# Shaping a minibinder interface on methionyl-tRNA formyltransferase

The starting design is a 72-residue minibinder that lays two helices and an N-terminal loop against its target, a methionyl-tRNA formyltransferase from Youngiibacter (possibly a single domain of it). Every structure and binding effect described here is computed rather than measured.

Target sequence: MDWDEAEHDVRKLYDAWIDGWNSKDAGAMAEICDENCTIIGFDGSVMRGRAEVHSTLEGIFSNNPTGRYVKSVRAVGFPADGIAIIDSVVGMVLRGKSDINPSVNAVQSMVAVNREHGWRILHFQNTPAAYHGRPLESEKLTEELRMLIPDAWYFEKN

Starting design: SRMPWADMTPEERRERALQYLFLLAELGADDNFKILKKKMKKMGLNPQEVIDEFIEKNAGTPEAERVKRVLN

Modelled complex:
Amino acid sequence: MDWDEAEHDVRKLYDAWIDGWNSKDAGAMAEICDENCTIIGFDGSVMRGRAEVHSTLEGIFSNNPTGRYVKSVRAVGFPADGIAIIDSVVGMVLRGKSDINPSVNAVQSMVAVNREHGWRILHFQNTPAAYHGRPLESEKLTEELRMLIPDAWYFEKN
Amino acid sequence: SRMPWADMTPEERRERALQYLFLLAELGADDNFKILKKKMKKMGLNPQEVIDEFIEKNAGTPEAERVKRVLN
Repeated sequence: MDWDEAEHDVRKLYDAWIDGWNSKDAGAMAEICDENCTIIGFDGSVMRGRAEVHSTLEGIFSNNPTGRYVKSVRAVGFPADGIAIIDSVVGMVLRGKSDINPSVNAVQSMVAVNREHGWRILHFQNTPAAYHGRPLESEKLTEELRMLIPDAWYFEKN
Repeated sequence: SRMPWADMTPEERRERALQYLFLLAELGADDNFKILKKKMKKMGLNPQEVIDEFIEKNAGTPEAERVKRVLN
């Protein structure tokens, strides 16, 4: 296995997942999921399978003023050939705002599998970064995420 | 509301860049150093001058050693 190529491809898979959310593109997000995927949302909700991912995300984007994520990948690991685990942290800039909202910072874990047609998301967990009783840790995470906000977002009308 | 880099004075930008170097090094967020360097250039800072200042000010710390290793 070419591990550098695999890491590149898995990082691109995660980029596509986040980009799909930021573009409100339920079809693009569902397309990169394994047909047997499990997606666990920030609120503990669960989507199982590509079709449910598509229909649920379509409903979310149609009915809610979703914000945009910035992301910081913490680790990419390969516990076996064709299996990758990506650990990441994200922050969200809500619609109409210019800064990270710390109350919705999240820690993410993605398990990807390499199928005949490329890497696909098998499992995804979007976990609130609560940091209860640890305000310094929360502040450090928020500040890292602030640095990652694209400059163009500061000049957009929301 | 967070102040964008564009609204800061040159001295405030330099200080912010030094703070981010420490933060990224402390967190081990090596991938993000590249983004920080791009922001420094865009905001009129010389990244190598800021990196050199950081290393001198934080001499003997793990953060300075990490910045040396990653950004050499």

The site centres on a helix near the target's C-terminus. From binder helix 1, Y20, L23, L24 and L27 cover target K140, E143, E144 and M147. From binder helix 2, I35 and L36 close over the nonpolar patch of target M147 and L148. Salt bridges line the rim, joining binder E26, D31 and K39 to target K140, R11 and D151, respectively. In the loop, binder P4 rests against target Y154.

Each variant is compared with the parent, the best design at that point.

## Helix 1 and the target helix

The first replacement is Y20W, and the predicted outcome is better binding. Like tyrosine, tryptophan hydrogen-bonds to target E143 and lies against E143 and M147, so its larger ring may simply cover them better. Binder M3 also settles against target D151, Y154 and F155, while binder R2 no longer sits near the like-charged target R146. This variant becomes the parent.

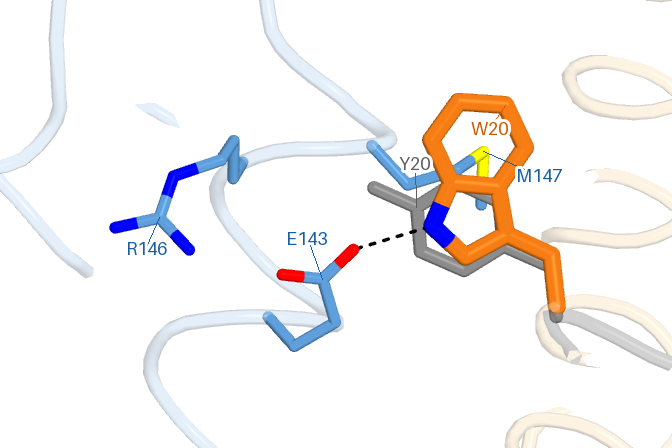
Y20W beside target E143, R146 and M147, with the old side chain gray, the new one orange and target residues blue. In every panel, a dashed line is a polar contact in that particular model; the text counts only contacts that most of the models share.

With W20M/L27T, computed affinity falls far below the parent's. The variant cannot be placed reliably on the target. It gives up both the hydrogen-bonding ring at position 20 and the leucine against target E144, and either loss could be responsible.

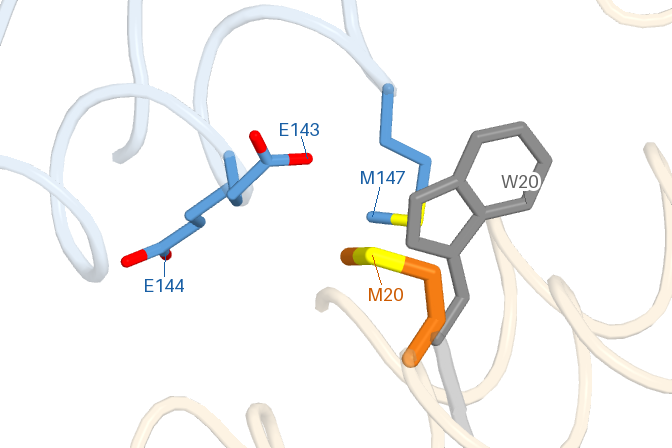
W20M with target E143, E144 and M147.

Introducing R16Q/L24H raises predicted affinity. Binder R16 only grazes target E143, whereas Q16 hydrogen-bonds to it. Binder H24 keeps leucine's contact with target M147 and extends to E144, although binder N32 loses its hydrogen bond to that glutamate. A polar ring plausibly suits this border between nonpolar and acidic surface, but the credit cannot be divided. Both replacements join Y20W in the parent.

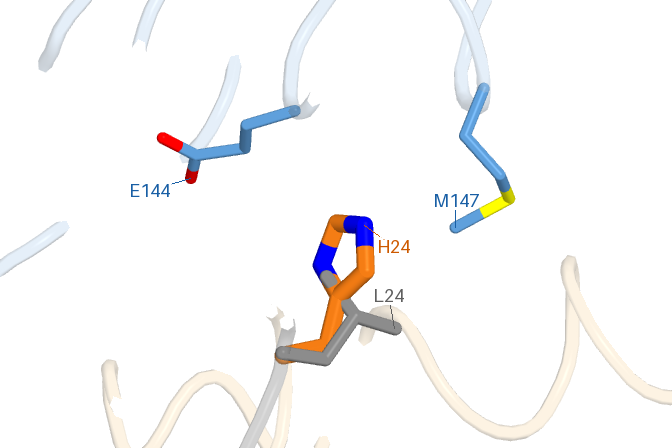
L24H with target E144 and M147.

## Helix 2 and its neighbours

The D31Y form is predicted to grip the target far less tightly. Aspartate makes a salt bridge with target R11; tyrosine merely leans on that arginine and hydrogen-bonds to target E7. The neutral ring apparently cannot make up for the lost charge pair.

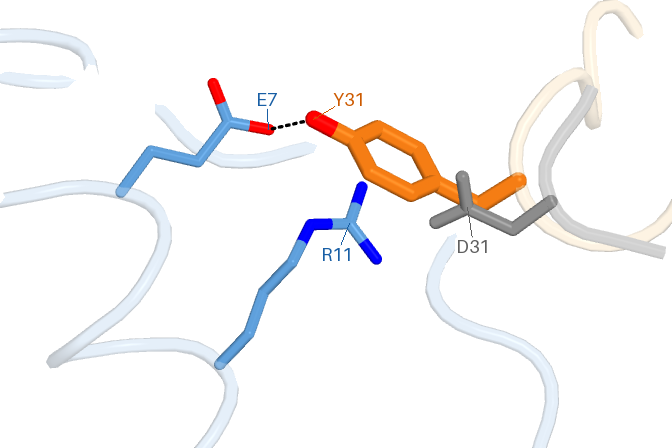
D31Y with target E7 and R11.

If you make I35V, modelled binding stays about the same. Valine is one carbon shorter but still touches target M147 and L148, suggesting that either branched side chain suffices. The parent keeps I35.

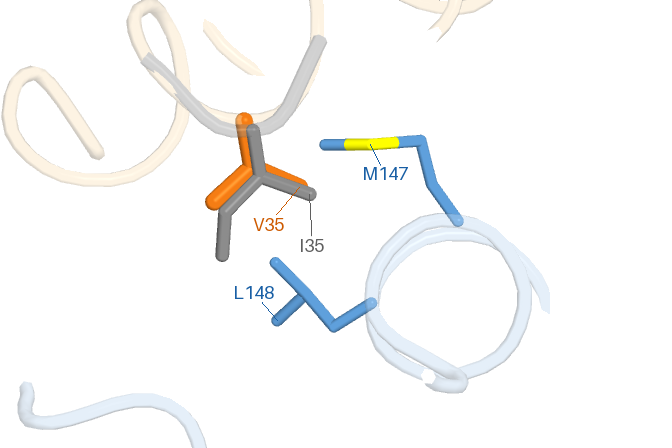
I35V with target M147 and L148.

The next change is H24F/K42M, and the predicted outcome is a steep decline. Phenylalanine meets target E144 and M147 as histidine does, and binder N32 regains its bond to E144. Methionine, however, scarcely reaches target D151, with which K42 forms a salt bridge. The lost charge, the less polar ring or both may be to blame.

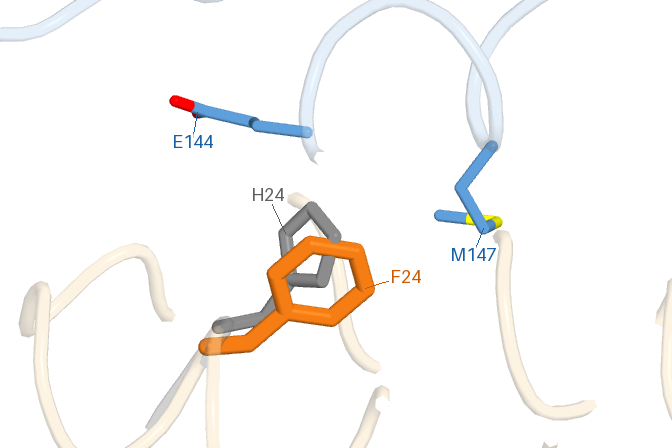
H24F with target E144 and M147.

For Q16N/K39H, computed affinity is greatly diminished. No dependable bound arrangement emerges. In the parent, Q16 hydrogen-bonds to target E143, while K39 runs along target M147, bonds to the backbone of I149 and pairs with D151. Both new side chains are shorter, and histidine is mostly uncharged, so either could break these links.

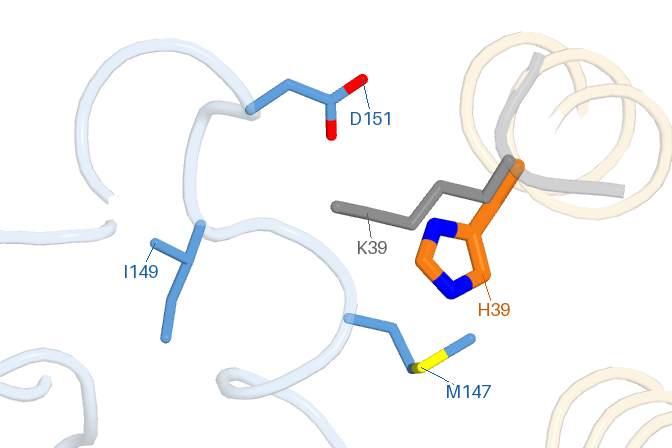
K39H with target M147, I149 and D151.

## The N-terminal loop

Introducing M3W increases the binder's predicted affinity. Tryptophan keeps methionine's contacts with target D151, Y154 and F155 and adds a hydrogen bond to D151. An indole seems well matched here, offering a broad face to aromatic neighbours and an NH to an acid. Binder R2, W5 and K39 also gain close contact with target S98, Y154 and D151, respectively. M3W is carried into the parent.

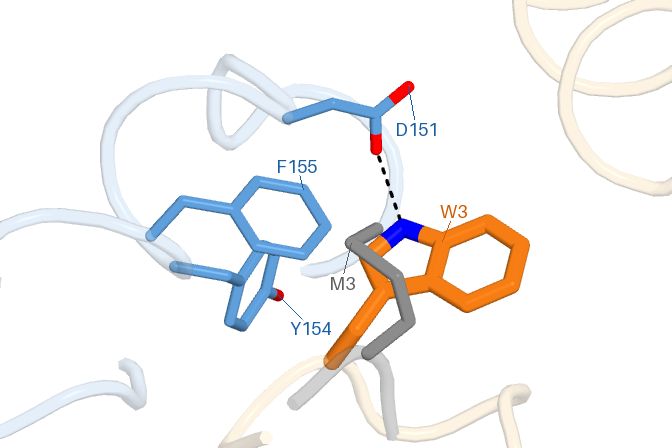
M3W with target D151, Y154 and F155.

The P4E form is expected to hold the target much more loosely. Glutamate still touches target Y154, but binder W3 loses its hydrogen bond to target D151, and binder K39 its bond to the backbone of target M147. Proline restricts backbone motion and may therefore hold the loop in a useful shape.

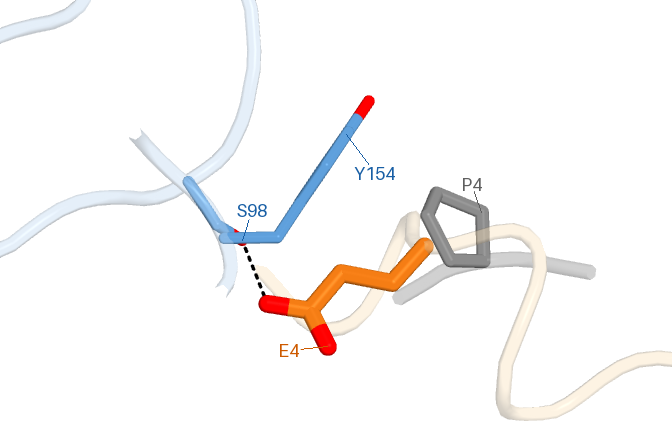
P4E with target S98 and Y154.

## The face shared by the two helices

If you make W20Y/L27S, predicted binding drops sharply. Tyrosine stays against target E143 and M147 but lacks the hydrogen bond here, and serine trades leucine's packing against target E144 for a hydrogen bond. Binder H24 and K42 gain contacts, while R2, W3 and W5 lose some. The result agrees with the earlier preference for W20, though serine's share is unknown.

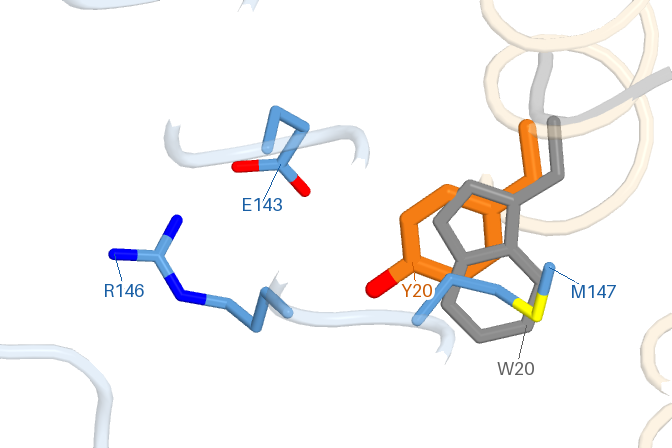
W20Y with target E143, R146 and M147.

The replacement L27M is made alone, and the computed outcome is essentially no change. Methionine preserves the contact with target E144 and reaches R74, amid mixed gains and losses elsewhere. The position appears to tolerate another nonpolar chain of similar size. The parent retains L27.

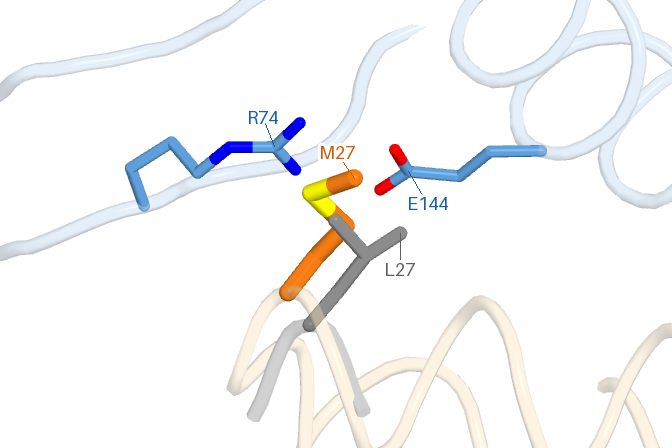
L27M with target R74 and E144.

With E26K/N32Q, predicted affinity is much reduced from the parent's. The binder's placement becomes uncertain, so only the old contacts offer clues. E26K puts a positive charge where a salt bridge to target K140 stood, and N32Q lengthens a side chain that bonds to target S72 beside L148. Repulsion and crowding are both plausible.

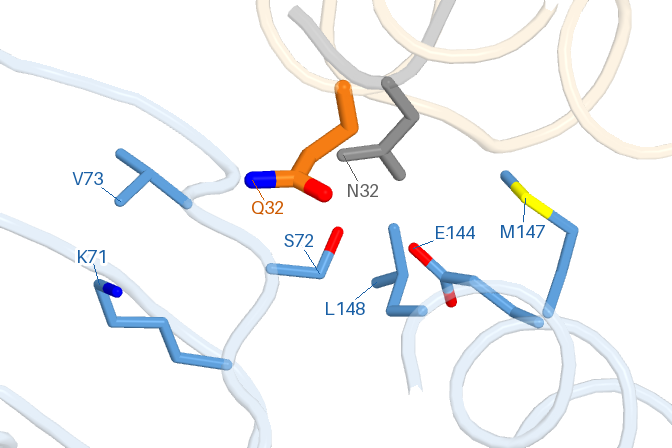
N32Q, with the variant laid onto the parent's pose, near target S72, E144, M147 and L148.

Introducing L36Y lowers modelled affinity severely. Leucine sits against target M147, and with tyrosine no convincing complex forms. The longer, rigid side chain and its hydroxyl probably fit poorly in this nonpolar space.

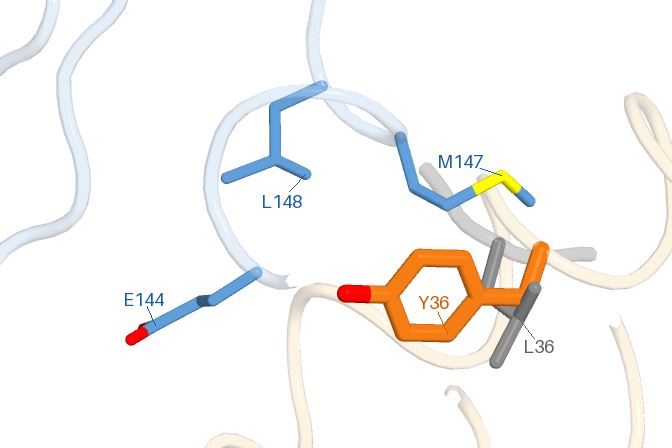
L36Y with target E144, M147 and L148.

## From the loop back across the helices

The P4R form is predicted to grip far more weakly. Arginine only brushes target S98 and Y154. Binder W3 shifts toward target D99 and R146, leaving F155, and binder W5 takes over the hydrogen bond to target D151. Since both an acid and a base do badly at position 4, losing proline is a likelier cause than the sign of the charge.

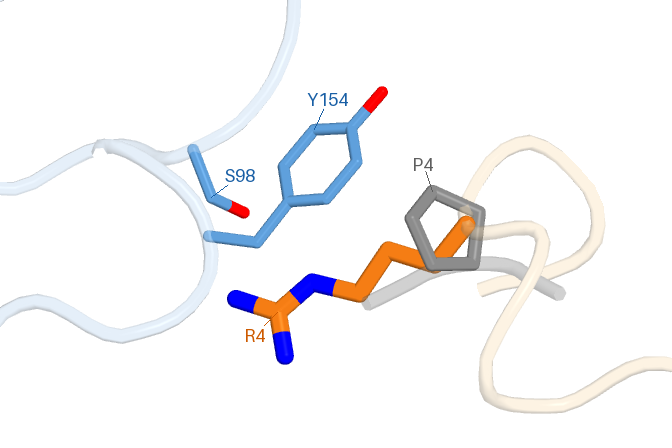
P4R with target S98 and Y154.

If you make W3D, computed binding falls steeply. Aspartate keeps only the contact with target F155, and binder R2 and W5 let go of target S98 and Y154. A small acid presumably cannot cover the aromatic patch and may be repelled by target D151.

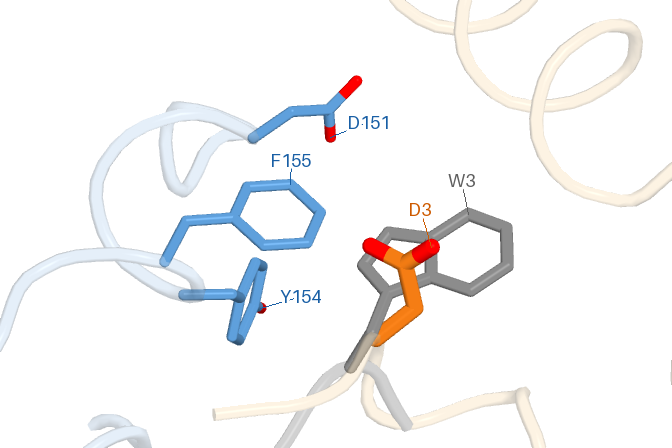
W3D with target D151, Y154 and F155.

Another variant carries H24W/N32W, and the predicted outcome is a large decline. Its position on the target is unresolved. In the parent, H24 meets target E144 and M147, and N32 bonds to target S72 beside L148. Tryptophan may be too bulky at either site, but the pair does not reveal which.

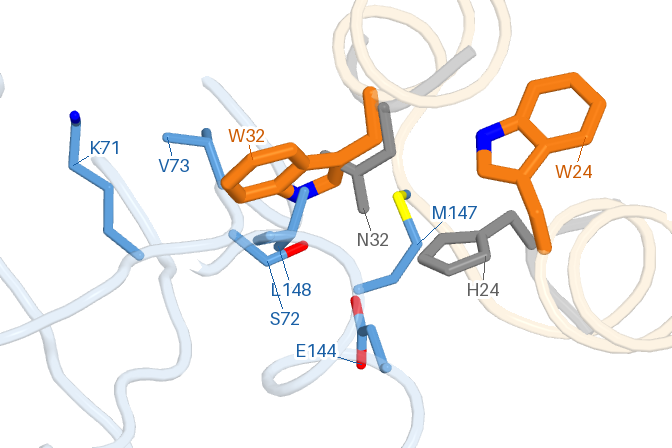
H24W/N32W, laid onto the parent's pose, near target S72, E144, M147 and L148.

For L23F, expected affinity is far lower than the parent's. Leucine spans target K140, E143 and E144, whereas phenylalanine meets only the glutamates. Binder W20 also loses its hold on target E143, and binder W5 on target Y154. The new ring, one helical turn from W20, may disturb that neighbour.

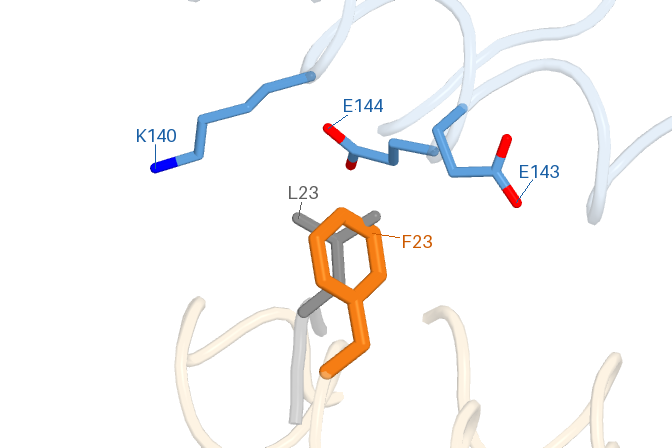
L23F with target K140, E143 and E144.

## The assembled interface

The best design overall carries M3W/R16Q/Y20W/L24H and is predicted to bind far better than the starting design, with a confidently modelled interface.

Final design: SRWPWADMTPEERREQALQWLFLHAELGADDNFKILKKKMKKMGLNPQEVIDEFIEKNAGTPEAERVKRVLN

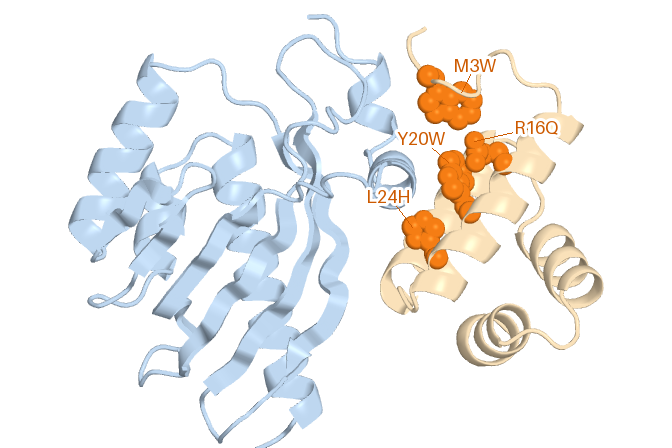
The final complex, with the target pale blue, the binder pale orange and the side chains that differ from the start as orange spheres.

## What this target wants from a binder

The predictions favor large aromatic side chains that can also donate a hydrogen bond at two binder positions: W20 over target E143 and M147, and W3 against target D151, Y154 and F155. Proline at binder position 4 appears to support the latter. Binder Q16 and H24 are favored as a pair, although the Q16 hydrogen bond is absent from the final model.

In the centre, the predictions favor moderately sized aliphatic side chains. Binder L23 and L27 lie along the target helix near E144, while binder L36 and I35 cover target M147 and L148. Methionine is tolerated at 27 and valine at 35. Around them, the favored design keeps complementary polar partners: binder E26 for target K140, D31 for target R11, N32 for target S72 and K39 for target D151. Of these, only D31 is tested alone.

The predictions argue against aromatic bulk at binder positions 23 and 36, tyrosine in place of the acid at 31, a small acid at 3 and charged substitutes for P4. Paired replacements also caution, less specifically, against enlarging 24 and 32, shrinking 20 and 27, or removing or reversing the charges at the rim.